# Side-chain swaps in a nanobody against a pentapeptide repeat protein

The target is a pentapeptide repeat-containing protein from Actinomadura macrotermitis.

Target sequence: MQATLTALGRMPRRLDLSDLDLGRARLGGLILRGADLSGADLAGARLTGARLDEVDLTGADLAGADLRGTVMTGVRGLTLDDARLTAWTDEHTRINENTQGGA

Starting nanobody (VHH), numbered sequentially along the chain: QVQLVETGGGSVQAGDSLTLSCAASERTSDFFYEGWYRQVPGKEREPVAALLLDDDKRNYADSVEGRFTISRDNAKNTMYLRMSSLKPEDTAVYYCAAHGVGDGGYRKKYWGQGTQVTVSS

All structures here are computer models, and all effects on binding are predicted from them rather than measured.

## 1. L52→I + K57→I + H99→L

Swapping L52→I + K57→I in CDR2 and H99→L in CDR3 is expected to reduce affinity sharply. In the starting parent, L52 and K57 rest against target W88, while H99 touches target A43 and hydrogen-bonds to target D61. Leucine cannot make that bond, but the variant has no reliable modelled pose, so the cause remains open.

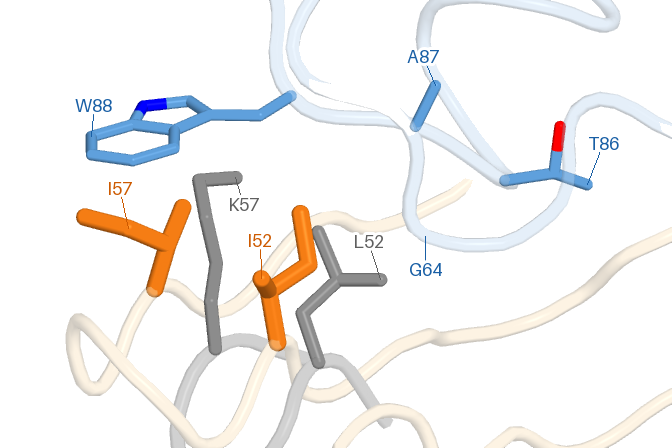
L52→I + K57→I near target G64, T86, A87 and W88, with old side chains gray, new ones orange and target residues blue. Only one of the repeated predictions is pictured each time, with dashes for its possible hydrogen bonds; some don't hold up in repeat predictions, and the text doesn't count them.

## 2. K57→E

Predicted affinity is far lower with K57→E alone. The parent's CDR2 lysine lies against target W88, and the variant cannot be placed with confidence. An aromatic ring plausibly suits lysine's long, positive side chain better than a shorter, negative glutamate.

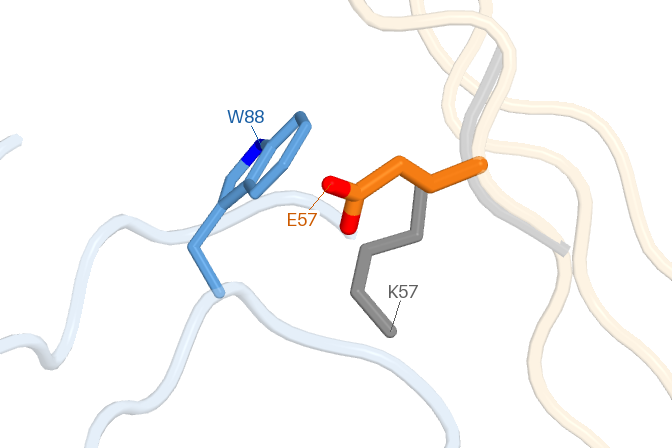
K57→E beside target W88, with the variant laid onto the parent's pose.

## 3. Y33→F + N59→W

Y33→F + N59→W, in CDR1 and CDR2, is predicted to be very harmful. The parent's Y33 contacts target A63 and T86, and its N59 hydrogen-bonds to the backbone of R84 and L85 in a target helix. No dependable pose emerges. Tryptophan may be too bulky there, though the lost tyrosine hydroxyl could also matter.

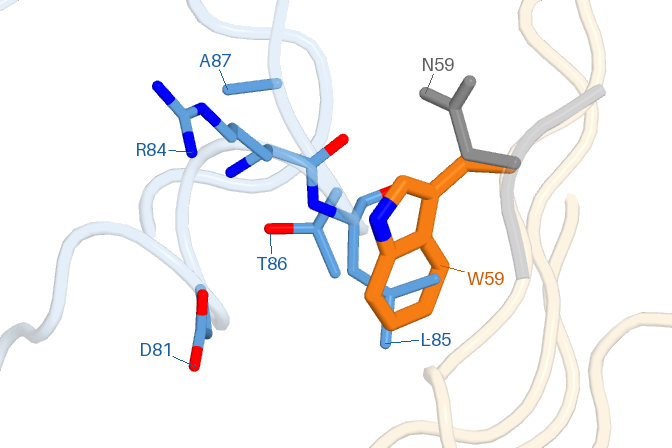
N59→W overlaid on the parent's pose, near target D81, R84, L85, T86 and A87.

## 4. D55→A

The CDR2 swap D55→A is expected to enhance affinity. Both side chains sit against target W88, so the contact partner is unchanged. A likely explanation is that a methyl group is easier to bury beside the ring than a carboxylate, which prefers water. This variant becomes the parent.

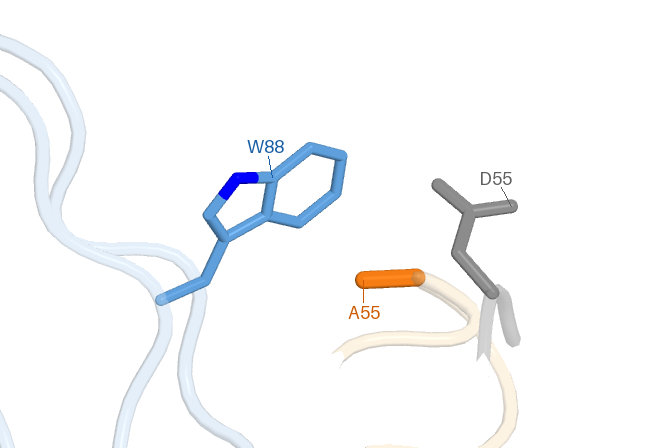
D55→A beside target W88.

## 5. F32→N + L52→M + D54→N

Predicted affinity falls steeply with F32→N + L52→M + D54→N. In the parent, CDR1's F32 covers target R24, A43 and G44. In CDR2, L52 meets target A87 and W88, and D54 forms a salt bridge with target R24. The swaps remove both a ring and a charge, and without a trustworthy pose their effects cannot be separated.

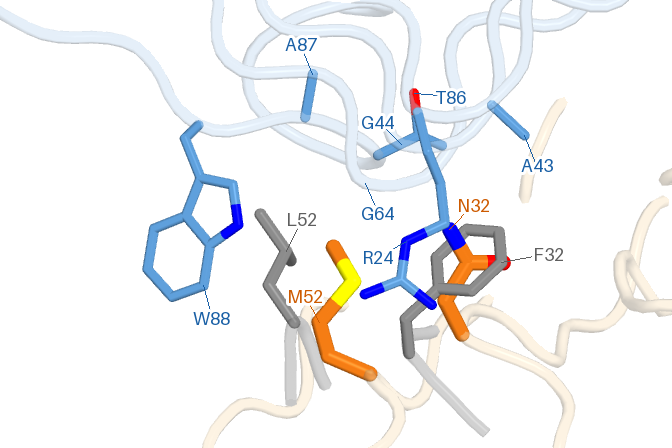
L52→M + F32→N among target R24, A43, G44, A87 and W88.

## 6. Y33→L + H99→Y + R107→M

Y33→L + H99→Y + R107→M is expected to hurt badly. The parent's Y33 lies over target A63, G64 and T86. In CDR3, H99 hydrogen-bonds to target D61, and R107 to the backbone of target G23. Methionine lacks arginine's hydrogen-bond donors, which is one possible cost, but the variant's placement is too uncertain to tell.

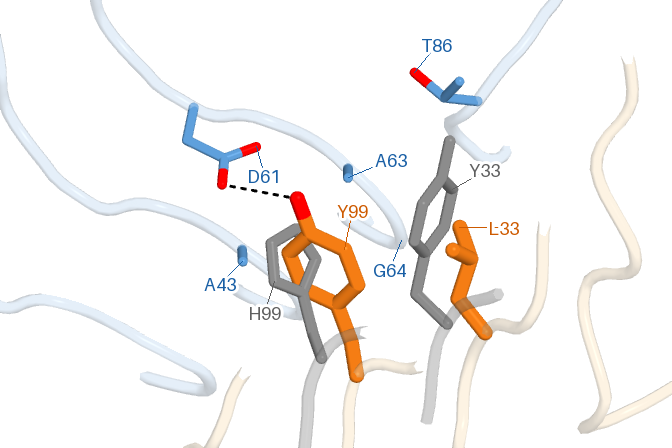
H99→Y + Y33→L near target A43, D61, A63, G64 and T86.

## 7. H99→Y

On its own, H99→Y gives much lower predicted affinity. The parent's histidine fits against target A43 and bonds to target D61, whereas the variant finds no convincing pose. Tyrosine can also donate a hydrogen bond, so the contacts alone do not explain the loss.

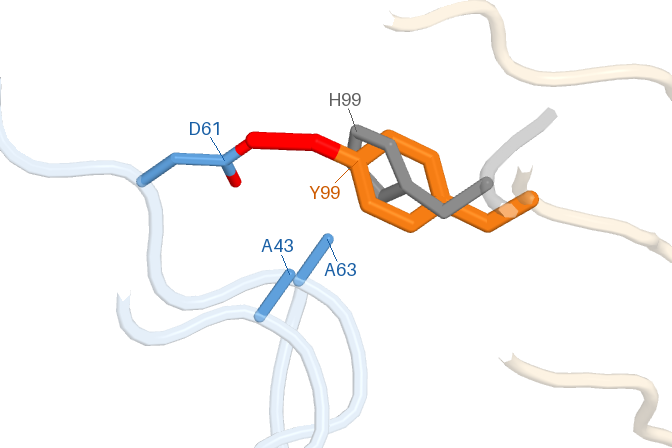
H99→Y beside target A43, D61 and A63.

## 8. F32→M

F32→M in CDR1 is predicted to be highly harmful. The parent's ring spreads over target R24, A43 and G44, and with methionine the modelled complex becomes unreliable. Both residues are hydrophobic, which suggests that this patch needs phenylalanine's flat, rigid shape as well.

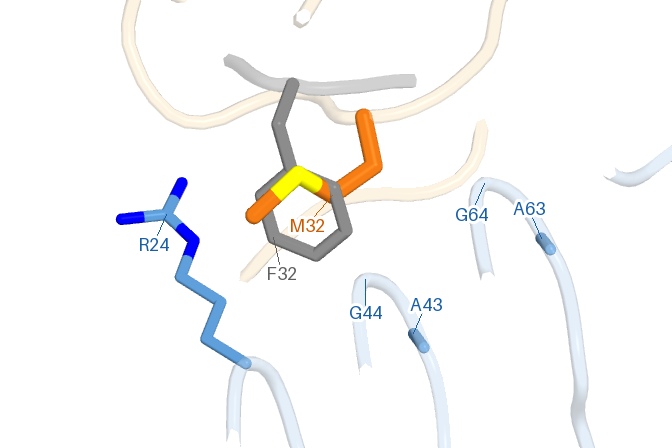
F32→M with target R24, A43, G44, A63 and G64.

## 9. H99→Y + R107→Y

Predicted affinity is higher with H99→Y + R107→Y in CDR3. Y99 keeps the contact with target A43 and the hydrogen bond to D61, and also lies against target D61 and A63. Y107 gives up arginine's bond to the target G23 backbone, but covers target G23, R24 and D41 and hydrogen-bonds to D41. Elsewhere, binder F32 reaches target G64, while binder D54 loses its salt bridge to target R24.

H99→Y alone is expected to hurt this same parent, so R107→Y makes the difference, perhaps by seating the loop where Y99 fits. Its effect without Y99 is untested. Both swaps carry forward.

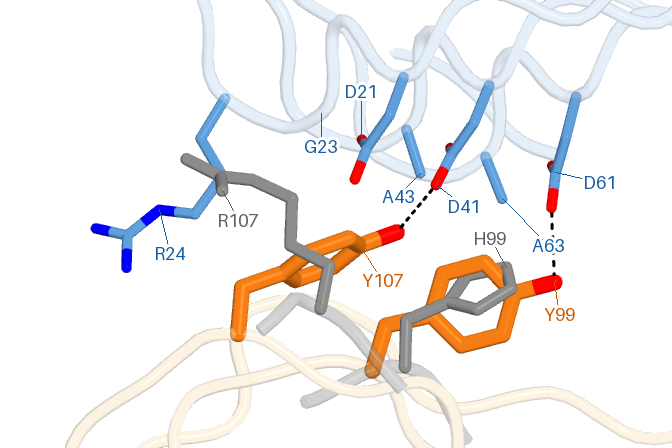
R107→Y + H99→Y among target G23, R24, D41, A43, D61 and A63.

## 10. F32→Y + Y107→M

F32→Y + Y107→M is expected to reduce affinity greatly. Methionine cannot reproduce Y107's hydrogen bond to target D41, and a hydroxyl on binder F32 may crowd its patch of target R24, A43, G44 and G64. Either could be responsible, and there is no credible pose to inspect.

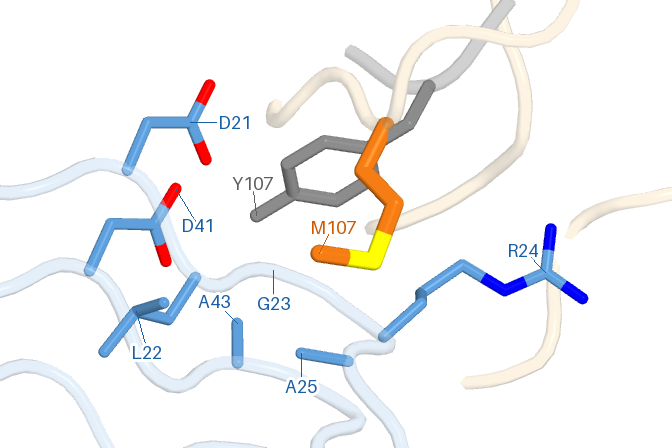
Y107→M laid onto the parent's pose, near target G23, R24, D41 and A43.

## 11. A50→Y + L52→F

The CDR2 pair A50→Y + L52→F leaves predicted affinity far lower. The parent's A50 only grazes target L85 and T86, while its L52 meets target A87 and W88. The variant has no well-defined placement, possibly because the larger rings do not fit. A light contact need not mean spare room.

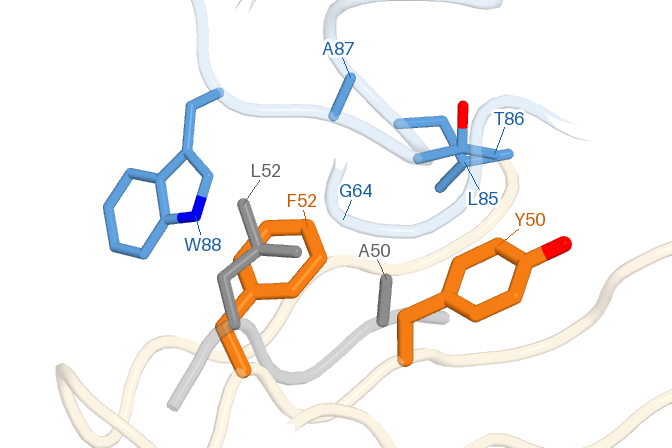
L52→F + A50→Y near target L85, T86, A87 and W88.

## 12. F32→L + K109→R

F32→L + K109→R is predicted to do considerable harm. In the parent, F32 covers the patch around target A43, and CDR3's K109 forms salt bridges with target D41 and D61. The variant cannot be positioned reliably. Hydrophobicity and charge are preserved, so altered shape at either site is a plausible cause.

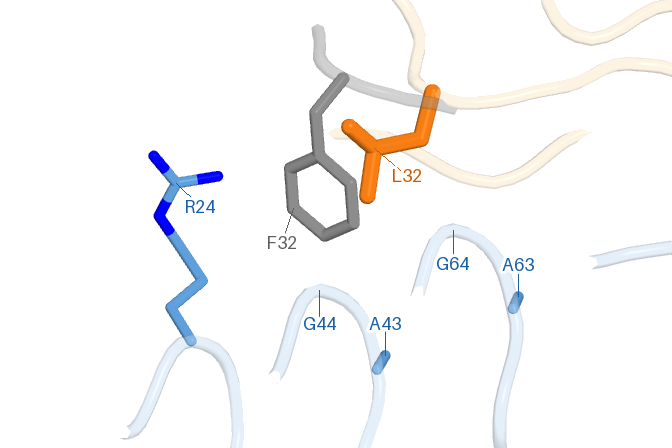
F32→L with target R24, A43, G44, A63 and G64.

## 13. D54→R + V101→D + Y106→S

D54→R + V101→D + Y106→S is expected to help. In CDR2, D54 has no lasting target contact in this parent, whereas R54 hydrogen-bonds to the backbone of target G44 and G64. In CDR3, V101 merely brushes target R24, and D101 forms a salt bridge with it. Neither residue at binder position 106 engages the target steadily.

Glycines leave their backbone accessible to a long donor such as arginine, and an acid complements R24. Either could explain the gain, but no swap is isolated. All three enter the new parent.

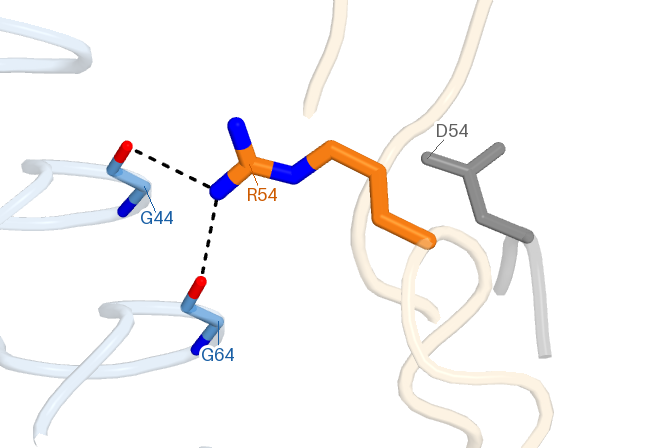
D54→R beside target G44 and G64.

## 14. Y33→M + D101→W

With Y33→M + D101→W, predicted affinity is much lower. Binder M33 still meets target G64 and T86 but loses A63. Binder W101 trades the salt bridge for packing against target G23, R24 and G44. Binder F32 and Y107 both lose target R24, although Y107 gains target A43. Tryptophan may be displacing its neighbours, and the missing ring at 33 may add to the cost.

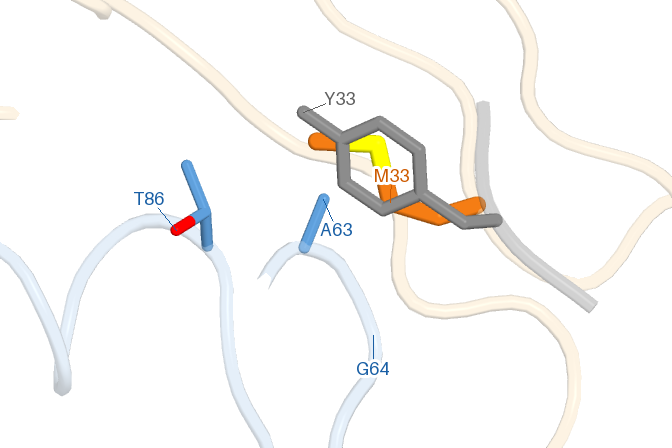
Y33→M near target A63, G64 and T86.

## 15. F32→V + L52→P + A55→T

F32→V + L52→P + A55→T is expected to hurt severely. The nanobody adopts a different pose, in which V32 leaves phenylalanine's patch and just skims target A63. Binder positions 52 and 55 both leave target W88: P52 lands on target A43 and A63, and T55 lightly touches target D41 and A43. Losing the ring or constraining CDR2 with proline could drive the shift.

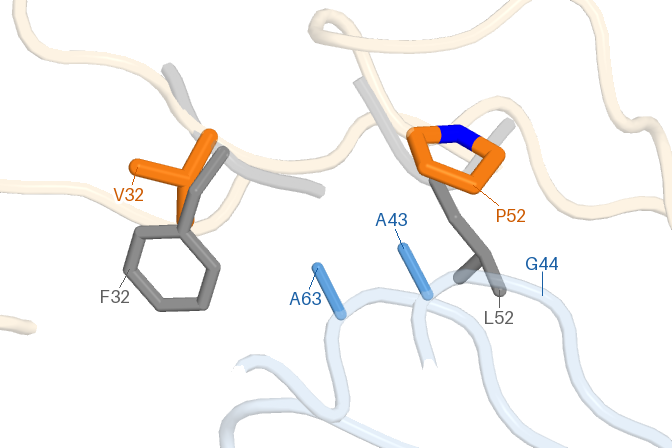
L52→P + F32→V near target A43, G44 and A63, with the parent laid onto the new pose.

## 16. F32→N + D101→W + Y107→W

A large drop in affinity is predicted for F32→N + D101→W + Y107→W. Binder N32 retains only faint contact with target G44 and G64, and binder W101 touches target R24 without a salt bridge. Binder W107 shifts onto target A43 and G44, losing tyrosine's hydrogen bond to D41. Added bulk seems a poor substitute for matched polar contacts and the ring at 32.

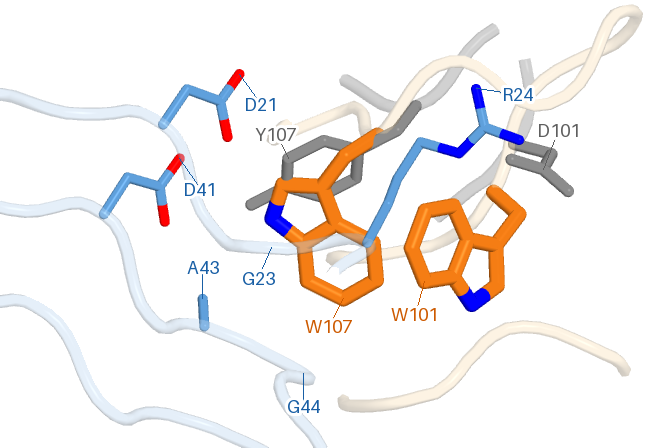
Y107→W + D101→W among target G23, R24, D41, A43 and G44.

## 17. F32→Y + A55→S

F32→Y + A55→S is predicted to be strongly harmful. Each swap adds a hydroxyl at a packed position, with binder 32 on the patch around target A43 and binder 55 on target W88. Burying these polar groups may be costly, though no firm pose is available to support that idea. The parent stays.

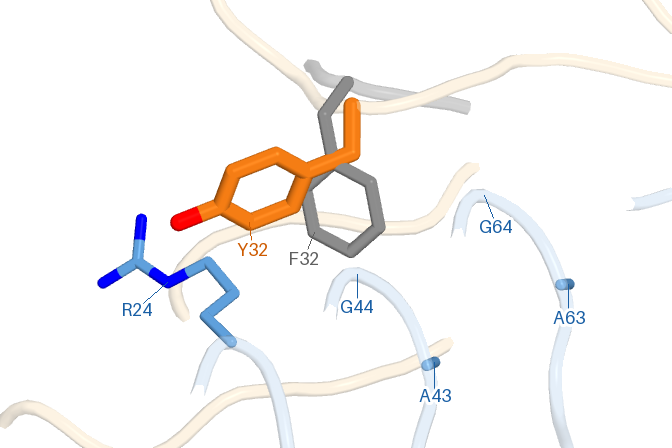
F32→Y overlaid on the parent's pose, with target R24, A43, G44, A63 and G64.

## The resulting design

The best design is variant 13, with far higher predicted affinity than the start and a confidently modelled interface. It carries D54→R + D55→A + H99→Y + V101→D + Y106→S + R107→Y.

Final sequence: QVQLVETGGGSVQAGDSLTLSCAASERTSDFFYEGWYRQVPGKEREPVAALLLRADKRNYADSVEGRFTISRDNAKNTMYLRMSSLKPEDTAVYYCAAYGDGDGGSYKKYWGQGTQVTVSS

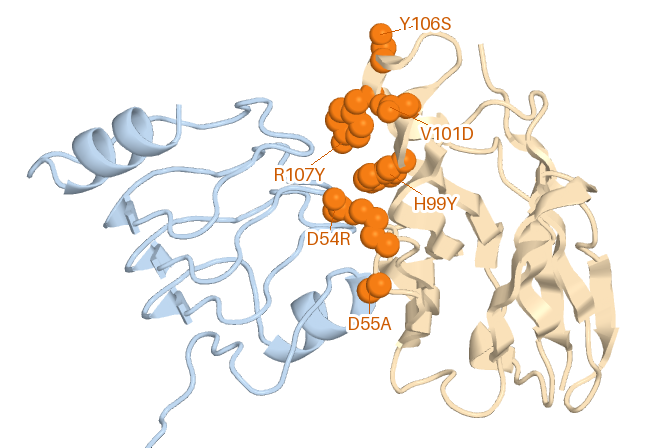
The final complex, with the target pale blue, the binder pale orange and side chains that differ from the start as orange spheres.

## What this target wants from a binder

The predictions favor aromatic rings over the target's alanines and glycines: binder F32 on target A43, G44, G64 and nearby R24, and binder Y33 on target A63, G64 and nearby T86. Around target W88 they favor binder L52, K57 and a small, nonpolar A55. Binder N59 bonds to the target helix backbone at R84, while framework P47 rests on target L85 and T86.

Polar groups fare best with matched partners. Binder R54 reaches the target's glycine backbone, D101 pairs with target R24, and K109 pairs with target D41 and D61. Binder Y107 and Y99 hydrogen-bond to those same acids, with Y99 favored only alongside Y107.

The predictions argue against acids beside target W88 and against replacing binder F32. Variants that change binder 33 or 52, or put large rings at 50, 59 or 101, also fare poorly, although those swaps appear only in combinations.